# A minibinder against a Eubacteriales pentapeptide repeat protein

The starting design is a 69-residue minibinder that lays its sixth strand along a strand of its target, a pentapeptide repeat-containing protein from Eubacteriales. All structures and binding effects described here are computed, not measured.

Target sequence: MSFENCNLKKIDLLDVVFENCNLSNTFFDGGSIYRVEFKNSKLIGVRFDDCILKNVLFKDVLGKYSNFSFSKFKIVSILDSNFENSVFQEVKGDNLVFEYTNLKKANFNGTKLSGIDFTTNNIEGIEIGIDDIRGAIFDVSQAIDLTKLMGIIIK

Starting design: DDDDDVTEREVRLPLSDGEVLVVRARVRRTPDGEVVEVEAVVRVGDITVEVEAPAGAPPRFRITQNDDD

Predicted structure:
Amino acid sequence: MSFENCNLKKIDLLDVVFENCNLSNTFFDGGSIYRVEFKNSKLIGVRFDDCILKNVLFKDVLGKYSNFSFSKFKIVSILDSNFENSVFQEVKGDNLVFEYTNLKKANFNGTKLSGIDFTTNNIEGIEIGIDDIRGAIFDVSQAIDLTKLMGIIIK
Amino acid sequence: DDDDDVTEREVRLPLSDGEVLVVRARVRRTPDGEVVEVEAVVRVGDITVEVEAPAGAPPRFRITQNDDD
């Protein structure tokens, strides 16, 4: 018995903390997620498509293959987590924070990244639209990797 | 006692087996905001739902899943 593969579409969650829970492959599509924390939890393949996330924390989360496409974020933090192969396509909003998080091969196409500091995160193979990277913060090594992803040949 | 603030909350969570977990909570606070009573603890299988009611903050549900093989 768990929260795996659960249908939580259009759910209203308010003031909830999930700690040490397995929510893998659960569907939150169209949900409203307000003042919610996911701590030390498995969210593999979880779907937050078309959601509103406000004041949400993901800390120590295994979130590989998660999907946040077309969602609206307002004050969302992803800390000390693994979101490899996750999808943040066409996400709108502000105050999105990633710290010490594995974002390898994550998809940010169509998501404005202005003001987001990627310097503590693994962004190897990340997908980013060239029109969306304005104002995002990278270190030198990360910037070089981004030029390769954009088809620039470095010799 | 008569001046205490009582907050009632409910959460509904579908589970993997098709059942819906419904948890209701009642939190009593003194006029100073100090928590003096929390009434809601639910255990279903390895899932525990508790109420957190720290002083000066809204009450919230804490959902944990015990890892007992």

Binder Phe61 and Ile63 form backbone hydrogen bonds with target Asp15, Val17 and Glu19, and binder Gln65 continues the pairing to target Asn20. Binder Arg9, Arg60 and Arg62 make salt bridges with target Asp15, Glu37 and Glu19, respectively. The binder's Leu13, Leu15, Val44 and Ile47 gather around the target's Met1 and Phe3. Each candidate edits the incumbent, meaning the best design so far.

1. The first candidate combines D17F, I63N, T64H and Q65H. Binder Asp17 grazes target Met1, Ile63 rests against target Phe3, Val16 and Phe18, Thr64 meets target Glu19, and Gln65 hydrogen-bonds to target Met1, Asn20 and Asn22. Should these edits be adopted, the target is predicted to be held far more weakly. No reliable pose emerges. Putting polar asparagine into a hydrophobic patch is a plausible cause, though the four edits cannot be separated.

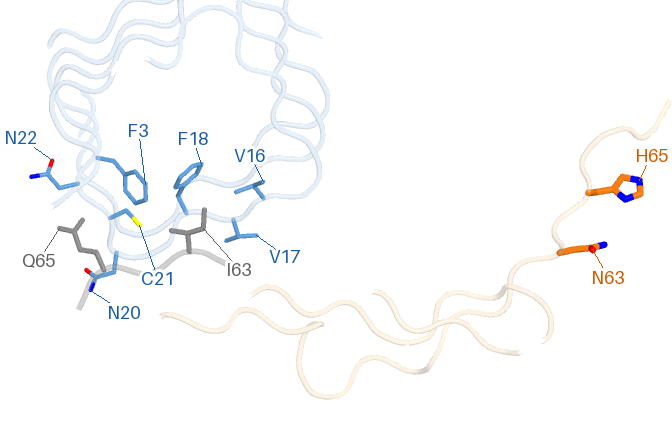
Q65H and I63N laid onto the earlier pose, with old side chains gray, new ones orange, and target residues including Phe3, Phe18 and Asn20 blue. Each close-up shows one of several predicted models, with close polar atoms joined by dashes; the description keeps to bonds found in a majority of the models.

2. D46V and R60S come together. Binder Asp46 lightly touches target Met1, while Arg60 lies across target Asp15 and Val17 and pairs with target Glu37. Our model suggests that these edits hinder recognition of the target. Val46 remains marginal, Ser60 keeps only the Asp15 contact, and binder Thr64 and Gln65 each lose an interaction. Serine probably lacks the reach and charge that suit this acidic patch.

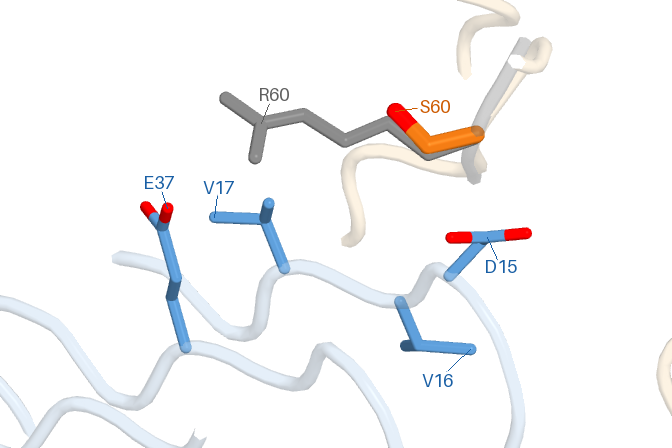
R60S beside target Asp15, Val16, Val17 and Glu37.

3. S16I and F61E change two backbone partners: binder Ser16 bonds to target Ser2, and Phe61 to target Asp15 and Val17. The binder carrying both is predicted to bind far less well than the incumbent, and it cannot be placed with confidence. Isoleucine may disturb the loop, or glutamate may unsettle the pairing strand.

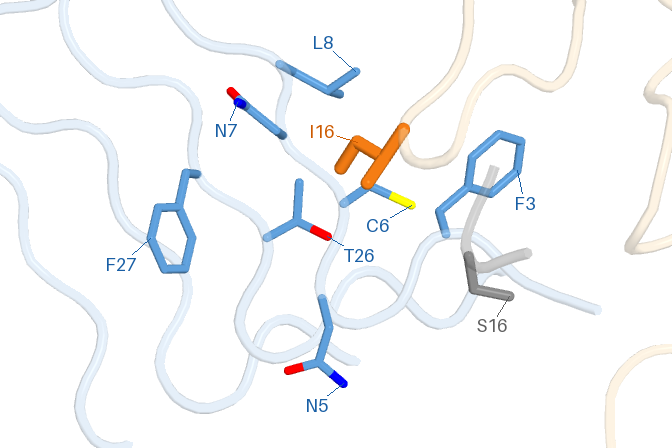
S16I laid onto the earlier pose, near target Phe3, Asn5, Cys6 and Leu8.

4. D46N alone alters the binder loop residue that just brushes target Met1. The computed verdict is that it seems to help binding, and this candidate becomes the incumbent. Asn46 hydrogen-bonds to the Met1 backbone and binder Ile47 now leans on Met1 too, while binder Gln65 gives up its bond there. The likely advantage is that an amide can donate a hydrogen bond, which a charged aspartate side chain cannot.

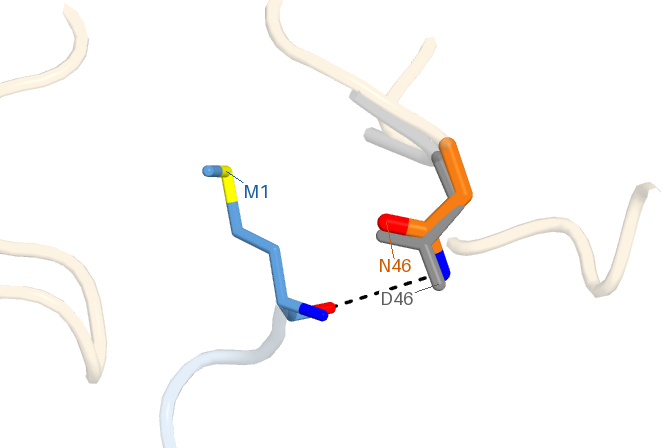
D46N next to target Met1.

5. This candidate carries R9S, L15V, N46W and Q65D. Binder Arg9 engages target Leu14 and Asp15, Leu15 covers target Met1 and Phe3, Asn46 bonds to target Met1, and Gln65 meets target Ser2 and Asn20 through Asn22. If we introduce all four, we expect much looser binding. The model finds no dependable pose, perhaps because several separate attachments are disturbed at once.

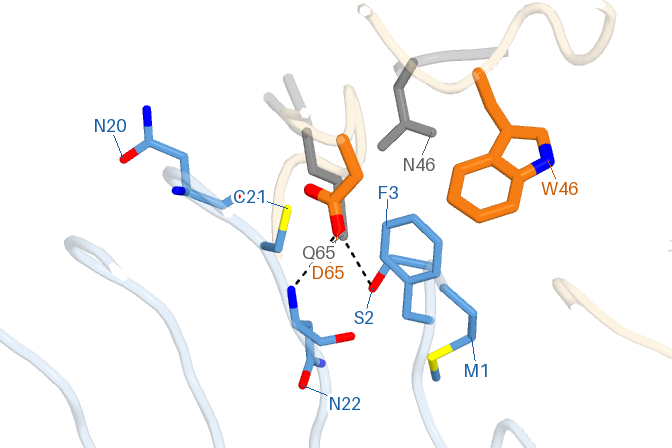
Q65D and N46W with target Met1 through Phe3 and Asn20 through Asn22.

6. E19I and P59A act at the periphery, where binder Glu19 has no lasting target contact and Pro59 skims target Asp15. Introduced into this binder, they are a predicted setback for binding. Ile19 only grazes target Met1, and Ala59 stays marginal. Binder Arg9 loses its bonds to target Leu14 and Asp15, and binder Leu21 leaves target Phe3, so the cost may be indirect.

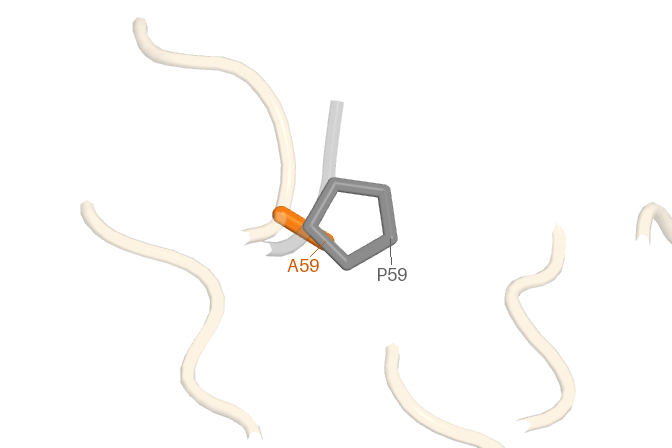
P59A, with no target residue close enough to be drawn.

7. The edits are P14V, D17I, F61L and R62Y. Binder Pro14 rests on target Leu8, Asp17 brushes target Met1, Phe61 pairs with the target strand, and Arg62 contacts target Val17 and forms a salt bridge with target Glu19. Should the set be adopted, the modelled hold on the target will be far weaker. No trustworthy pose results. Removing the salt bridge and a shape-setting proline could both contribute.

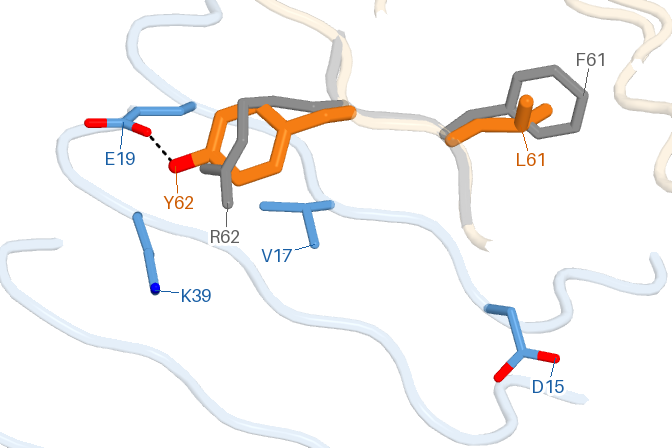
F61L and R62Y near target Asp15, Val17, Glu19 and Lys39.

8. E19R is paired with P59A. Binder Glu19 makes no steady contact, and Pro59 scarcely reaches target Asp15. Our model suggests that the pair enhances recognition of the target, and both edits are carried forward. Arg19 lies against target Met1 and binder Pro14 gains target Cys6, although binder Arg9 loses its bond to target Leu14. Candidate 6 differs only at position 19, so arginine is preferred to isoleucine there, probably because its longer chain reaches Met1. Ala59 remains peripheral, and its own effect is unknown.

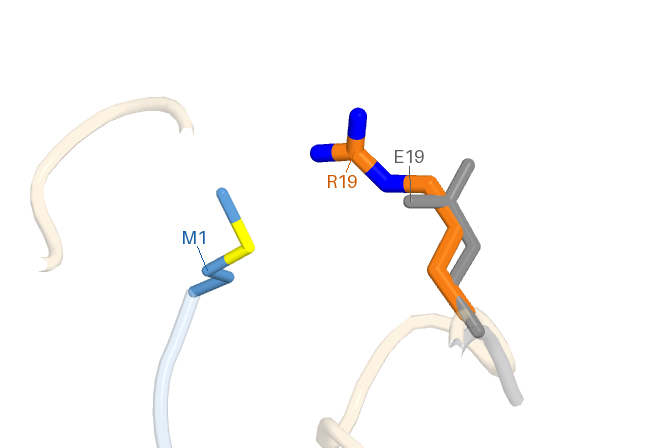
E19R next to target Met1.

9. R12Y replaces a binder arginine in glancing contact with target Ile11. This candidate underperforms the incumbent in predicted binding. Tyr12 touches Ile11 just as lightly, and binder Leu13 loses its packing against target Leu8. The ring seems to add nothing at the interface and may shift its neighbour on the strand.

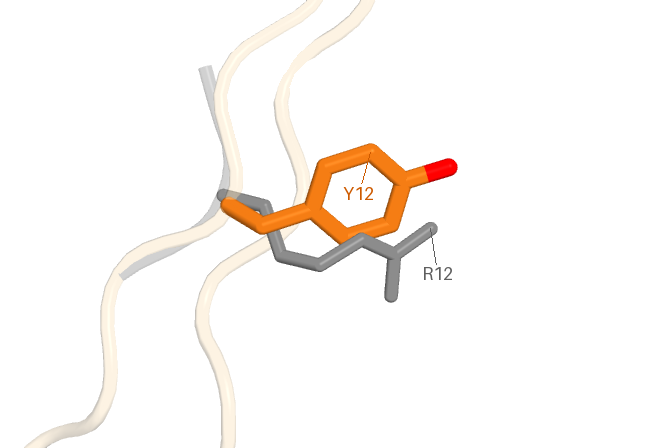
R12Y, with no target residue near enough to appear.

10. L15Y, S16M, V44N and I47M all face the start of the target chain. Binder Leu15 and Ile47 cover target Met1 and Phe3, Val44 touches Met1, and Ser16 bonds to target Ser2. By the model's account, the combination seems to hurt binding badly. Tyr15 keeps only Met1, Met47 keeps only Phe3, Asn44 has no steady contact, and Met16 loses the hydrogen bonds. The fit around this segment appears to loosen on several sides.

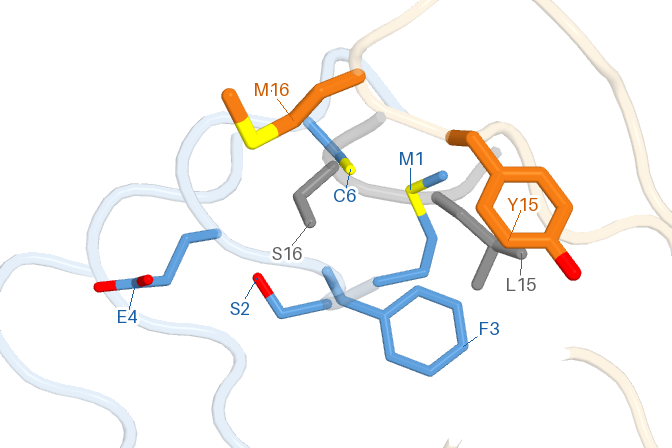
S16M and L15Y with target Met1, Ser2, Phe3, Glu4 and Cys6.

11. N46Y and Q65H exchange two amides for rings. Binder Asn46 bonds to target Met1, while Gln65 bonds to target Asn20 and Asn22 and touches target Ser2 and Cys21. If we introduce both, the forecast is much looser binding. Tyr46 has no stable contact. His65 keeps the packing and bonds to the Met1 backbone, but releases both target asparagines. The rings probably cannot reproduce the amides' hydrogen-bond geometry.

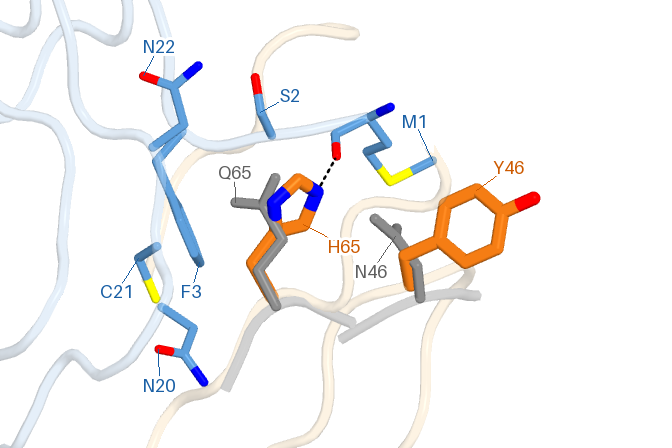
Q65H and N46Y near target Met1, Ser2, Asn20, Cys21 and Asn22.

12. F61W and Q65V lie on the pairing strand, where binder Phe61 bonds to target Asp15 and Val17, and Gln65 to target Asn20 and Asn22. Introduced together, they are a large setback for computed binding, and the pose is uncertain. Valine cannot supply glutamine's side-chain hydrogen bond, and tryptophan may crowd its surroundings.

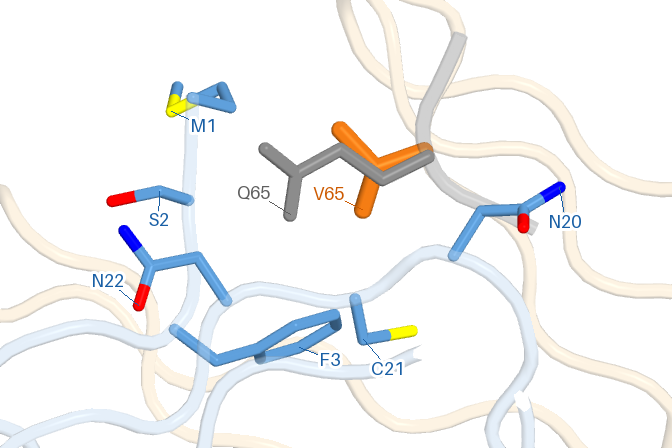
Q65V with target Met1 through Phe3 and Asn20 through Asn22.

13. F61K and R62F change adjacent binder residues. Phe61 pairs with the target backbone, and Arg62 lies over target Val17 while engaging target Glu19. Should both be adopted, the target is expected to be held far more weakly. No convincing complex is found. Reversing the order of aromatic and charged residues removes the salt bridge and may destabilize the strand.

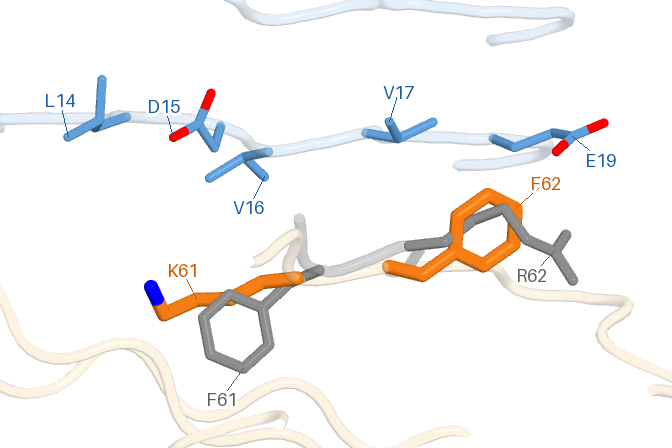
F61K and R62F beside target Leu14 through Val17 and Glu19.

14. L13V and R19L shorten two binder side chains. Leu13 nestles against target Phe3, Leu8 and Phe18, and Arg19 against target Met1. Our model suggests that these edits severely hinder recognition of the target. Without a reliable pose the cause is uncertain, but valine may underfill the hydrophobic patch, and leucine may fall short of Met1.

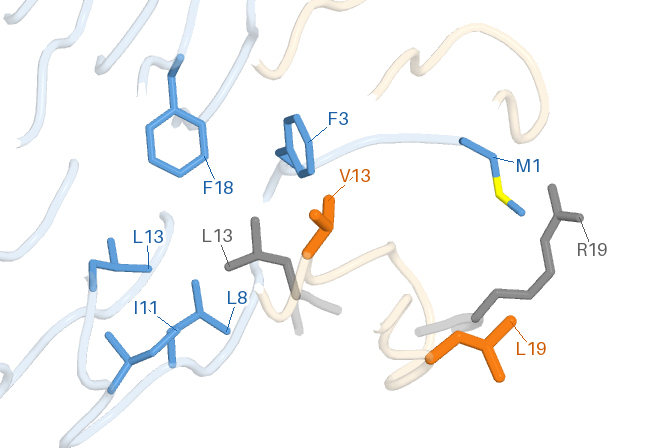
L13V and R19L among target Met1, Phe3, Leu8 and Phe18.

15. P14S comes with R62D. Binder Pro14 sits on target Cys6 and Leu8, and Arg62 contacts target Val17 and Glu19. The resulting binder falls far behind the incumbent in modelled binding and has no well-defined placement. Aspartate would put a negative charge near target Glu19, likely turning attraction into repulsion, while serine offers less nonpolar surface than proline.

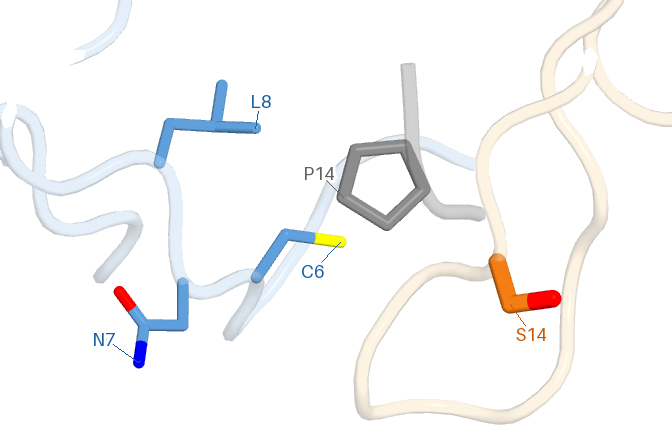
P14S laid onto the earlier pose, beside target Cys6, Asn7 and Leu8.

16. S16I and A59I replace binder Ser16, which hydrogen-bonds to target Ser2, and Ala59, which grazes target Asp15. The prediction reads as a heavy loss of binding. Ile16 leaves Ser2 for target Asn5, Ile59 stays peripheral, and binder Leu13 and Pro14 lose target Leu8 and Cys6, respectively. The missing Ser2 bonds are the likelier cause, though neither edit is tested alone.

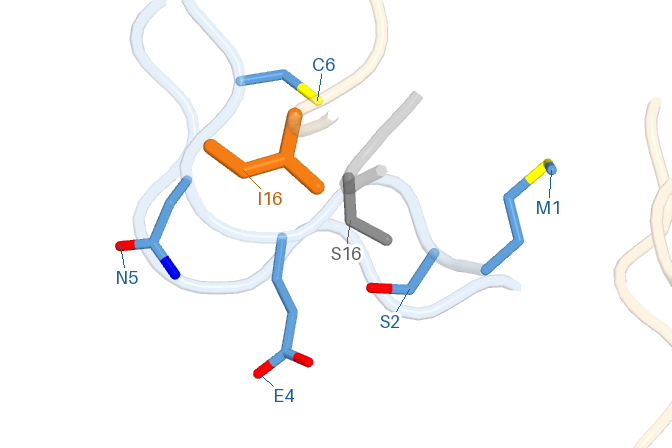
S16I with target Met1, Ser2, Glu4, Asn5 and Cys6.

17. This candidate combines E8L, S16N, V38D and E50V. Of the four binder residues replaced, only Ser16 steadily contacts the target, at Ser2. If we introduce these edits, we expect tighter binding, and all four pass into the incumbent. Asn16 retains the bonds to the Ser2 backbone and adds one to its side chain, although binder Pro14 loses target Cys6. The extra bond is a plausible explanation, but the other three edits, still without target contacts, could act through the binder's fold.

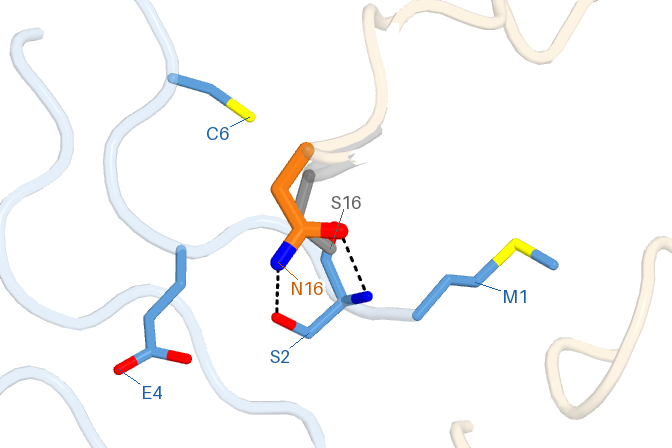
S16N with target Met1, Ser2, Glu4 and Cys6.

18. L13I reshapes the binder side chain that meets target Phe3, Leu8 and Phe18. Introduced into this binder, it is roughly neutral for predicted binding, and the incumbent stays. Ile13 keeps all three contacts, suggesting that a hydrophobic residue of equal size suffices. Meanwhile, binder Asn16 trades its hydrogen bonds with target Ser2 for a bond to target Glu4 and packing against target Cys6.

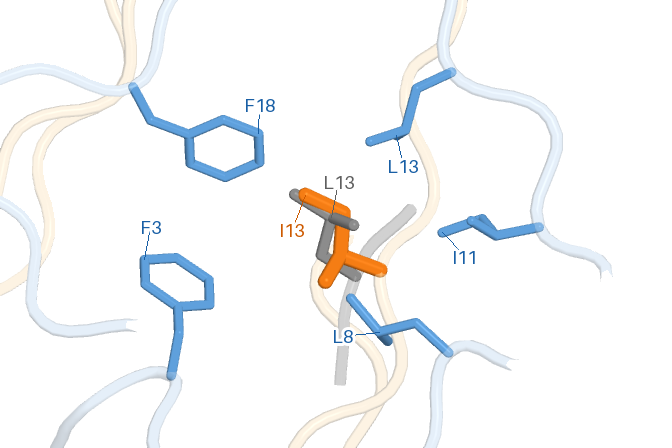
L13I among target Phe3, Leu8, Ile11, Leu13 and Phe18.

19. L13I is joined by L8E, A40E and V51P. Binder Leu13 touches target Phe3, Leu8 and Phe18, whereas binder Leu8, Ala40 and Val51 have no steady target contact. Should these be adopted, the target is predicted to be held about equally tightly, so the incumbent is kept. Ile13 also reaches target Leu13, and binder Asn16 again shifts toward target Glu4 and Cys6. The other three positions remain off the interface, which may explain their tolerance.

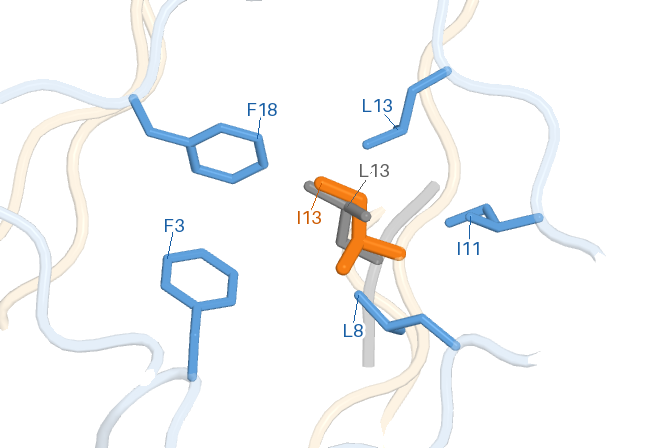
L13I in this candidate, with target Phe3, Leu8, Ile11, Leu13 and Phe18.

The best design overall is candidate 17, which is predicted to bind far better than the start. It carries E8L, S16N, E19R, V38D, D46N, E50V and P59A.

Final design: DDDDDVTLREVRLPLNDGRVLVVRARVRRTPDGEVVEDEAVVRVGNITVVVEAPAGAPARFRITQNDDD

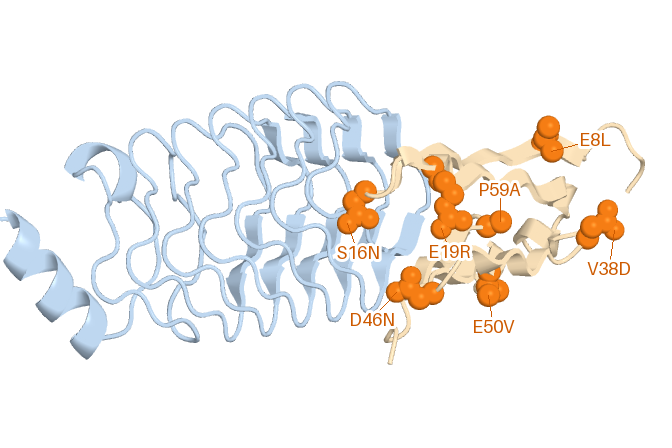
The whole final complex, with the target pale blue, the binder pale orange, and side chains that differ from the start as orange spheres.

The predictions favor a binder that pairs a strand with target Asp15 through Asn20 and covers the hydrophobic patch around target Phe3 and Phe18. Binder Phe61 and Ile63 carry the backbone pairing, with the amide of Gln65 bonding to the target loop beyond. Binder Leu13, Leu15, Leu21, Val44, Ile47 and Ile63 supply aliphatic packing, and isoleucine serves about as well as leucine at position 13. Long, positive side chains at binder positions 60 and 62 appear to suit target Val17 and the acidic residues around it.

At the target's Met1 and Ser2, the predictions favor small hydrogen-bonding residues in the binder's loops, namely asparagine at 46 and probably at 16, together with arginine at 19. They argue against bulky or hydrophobic replacements in those loop positions, polar residues in the aliphatic cluster, loss of the arginines at 60 and 62, and replacement of binder Phe61 or Gln65. Most of these cautions come from combined edits, so they are firmer for each region than for any single residue.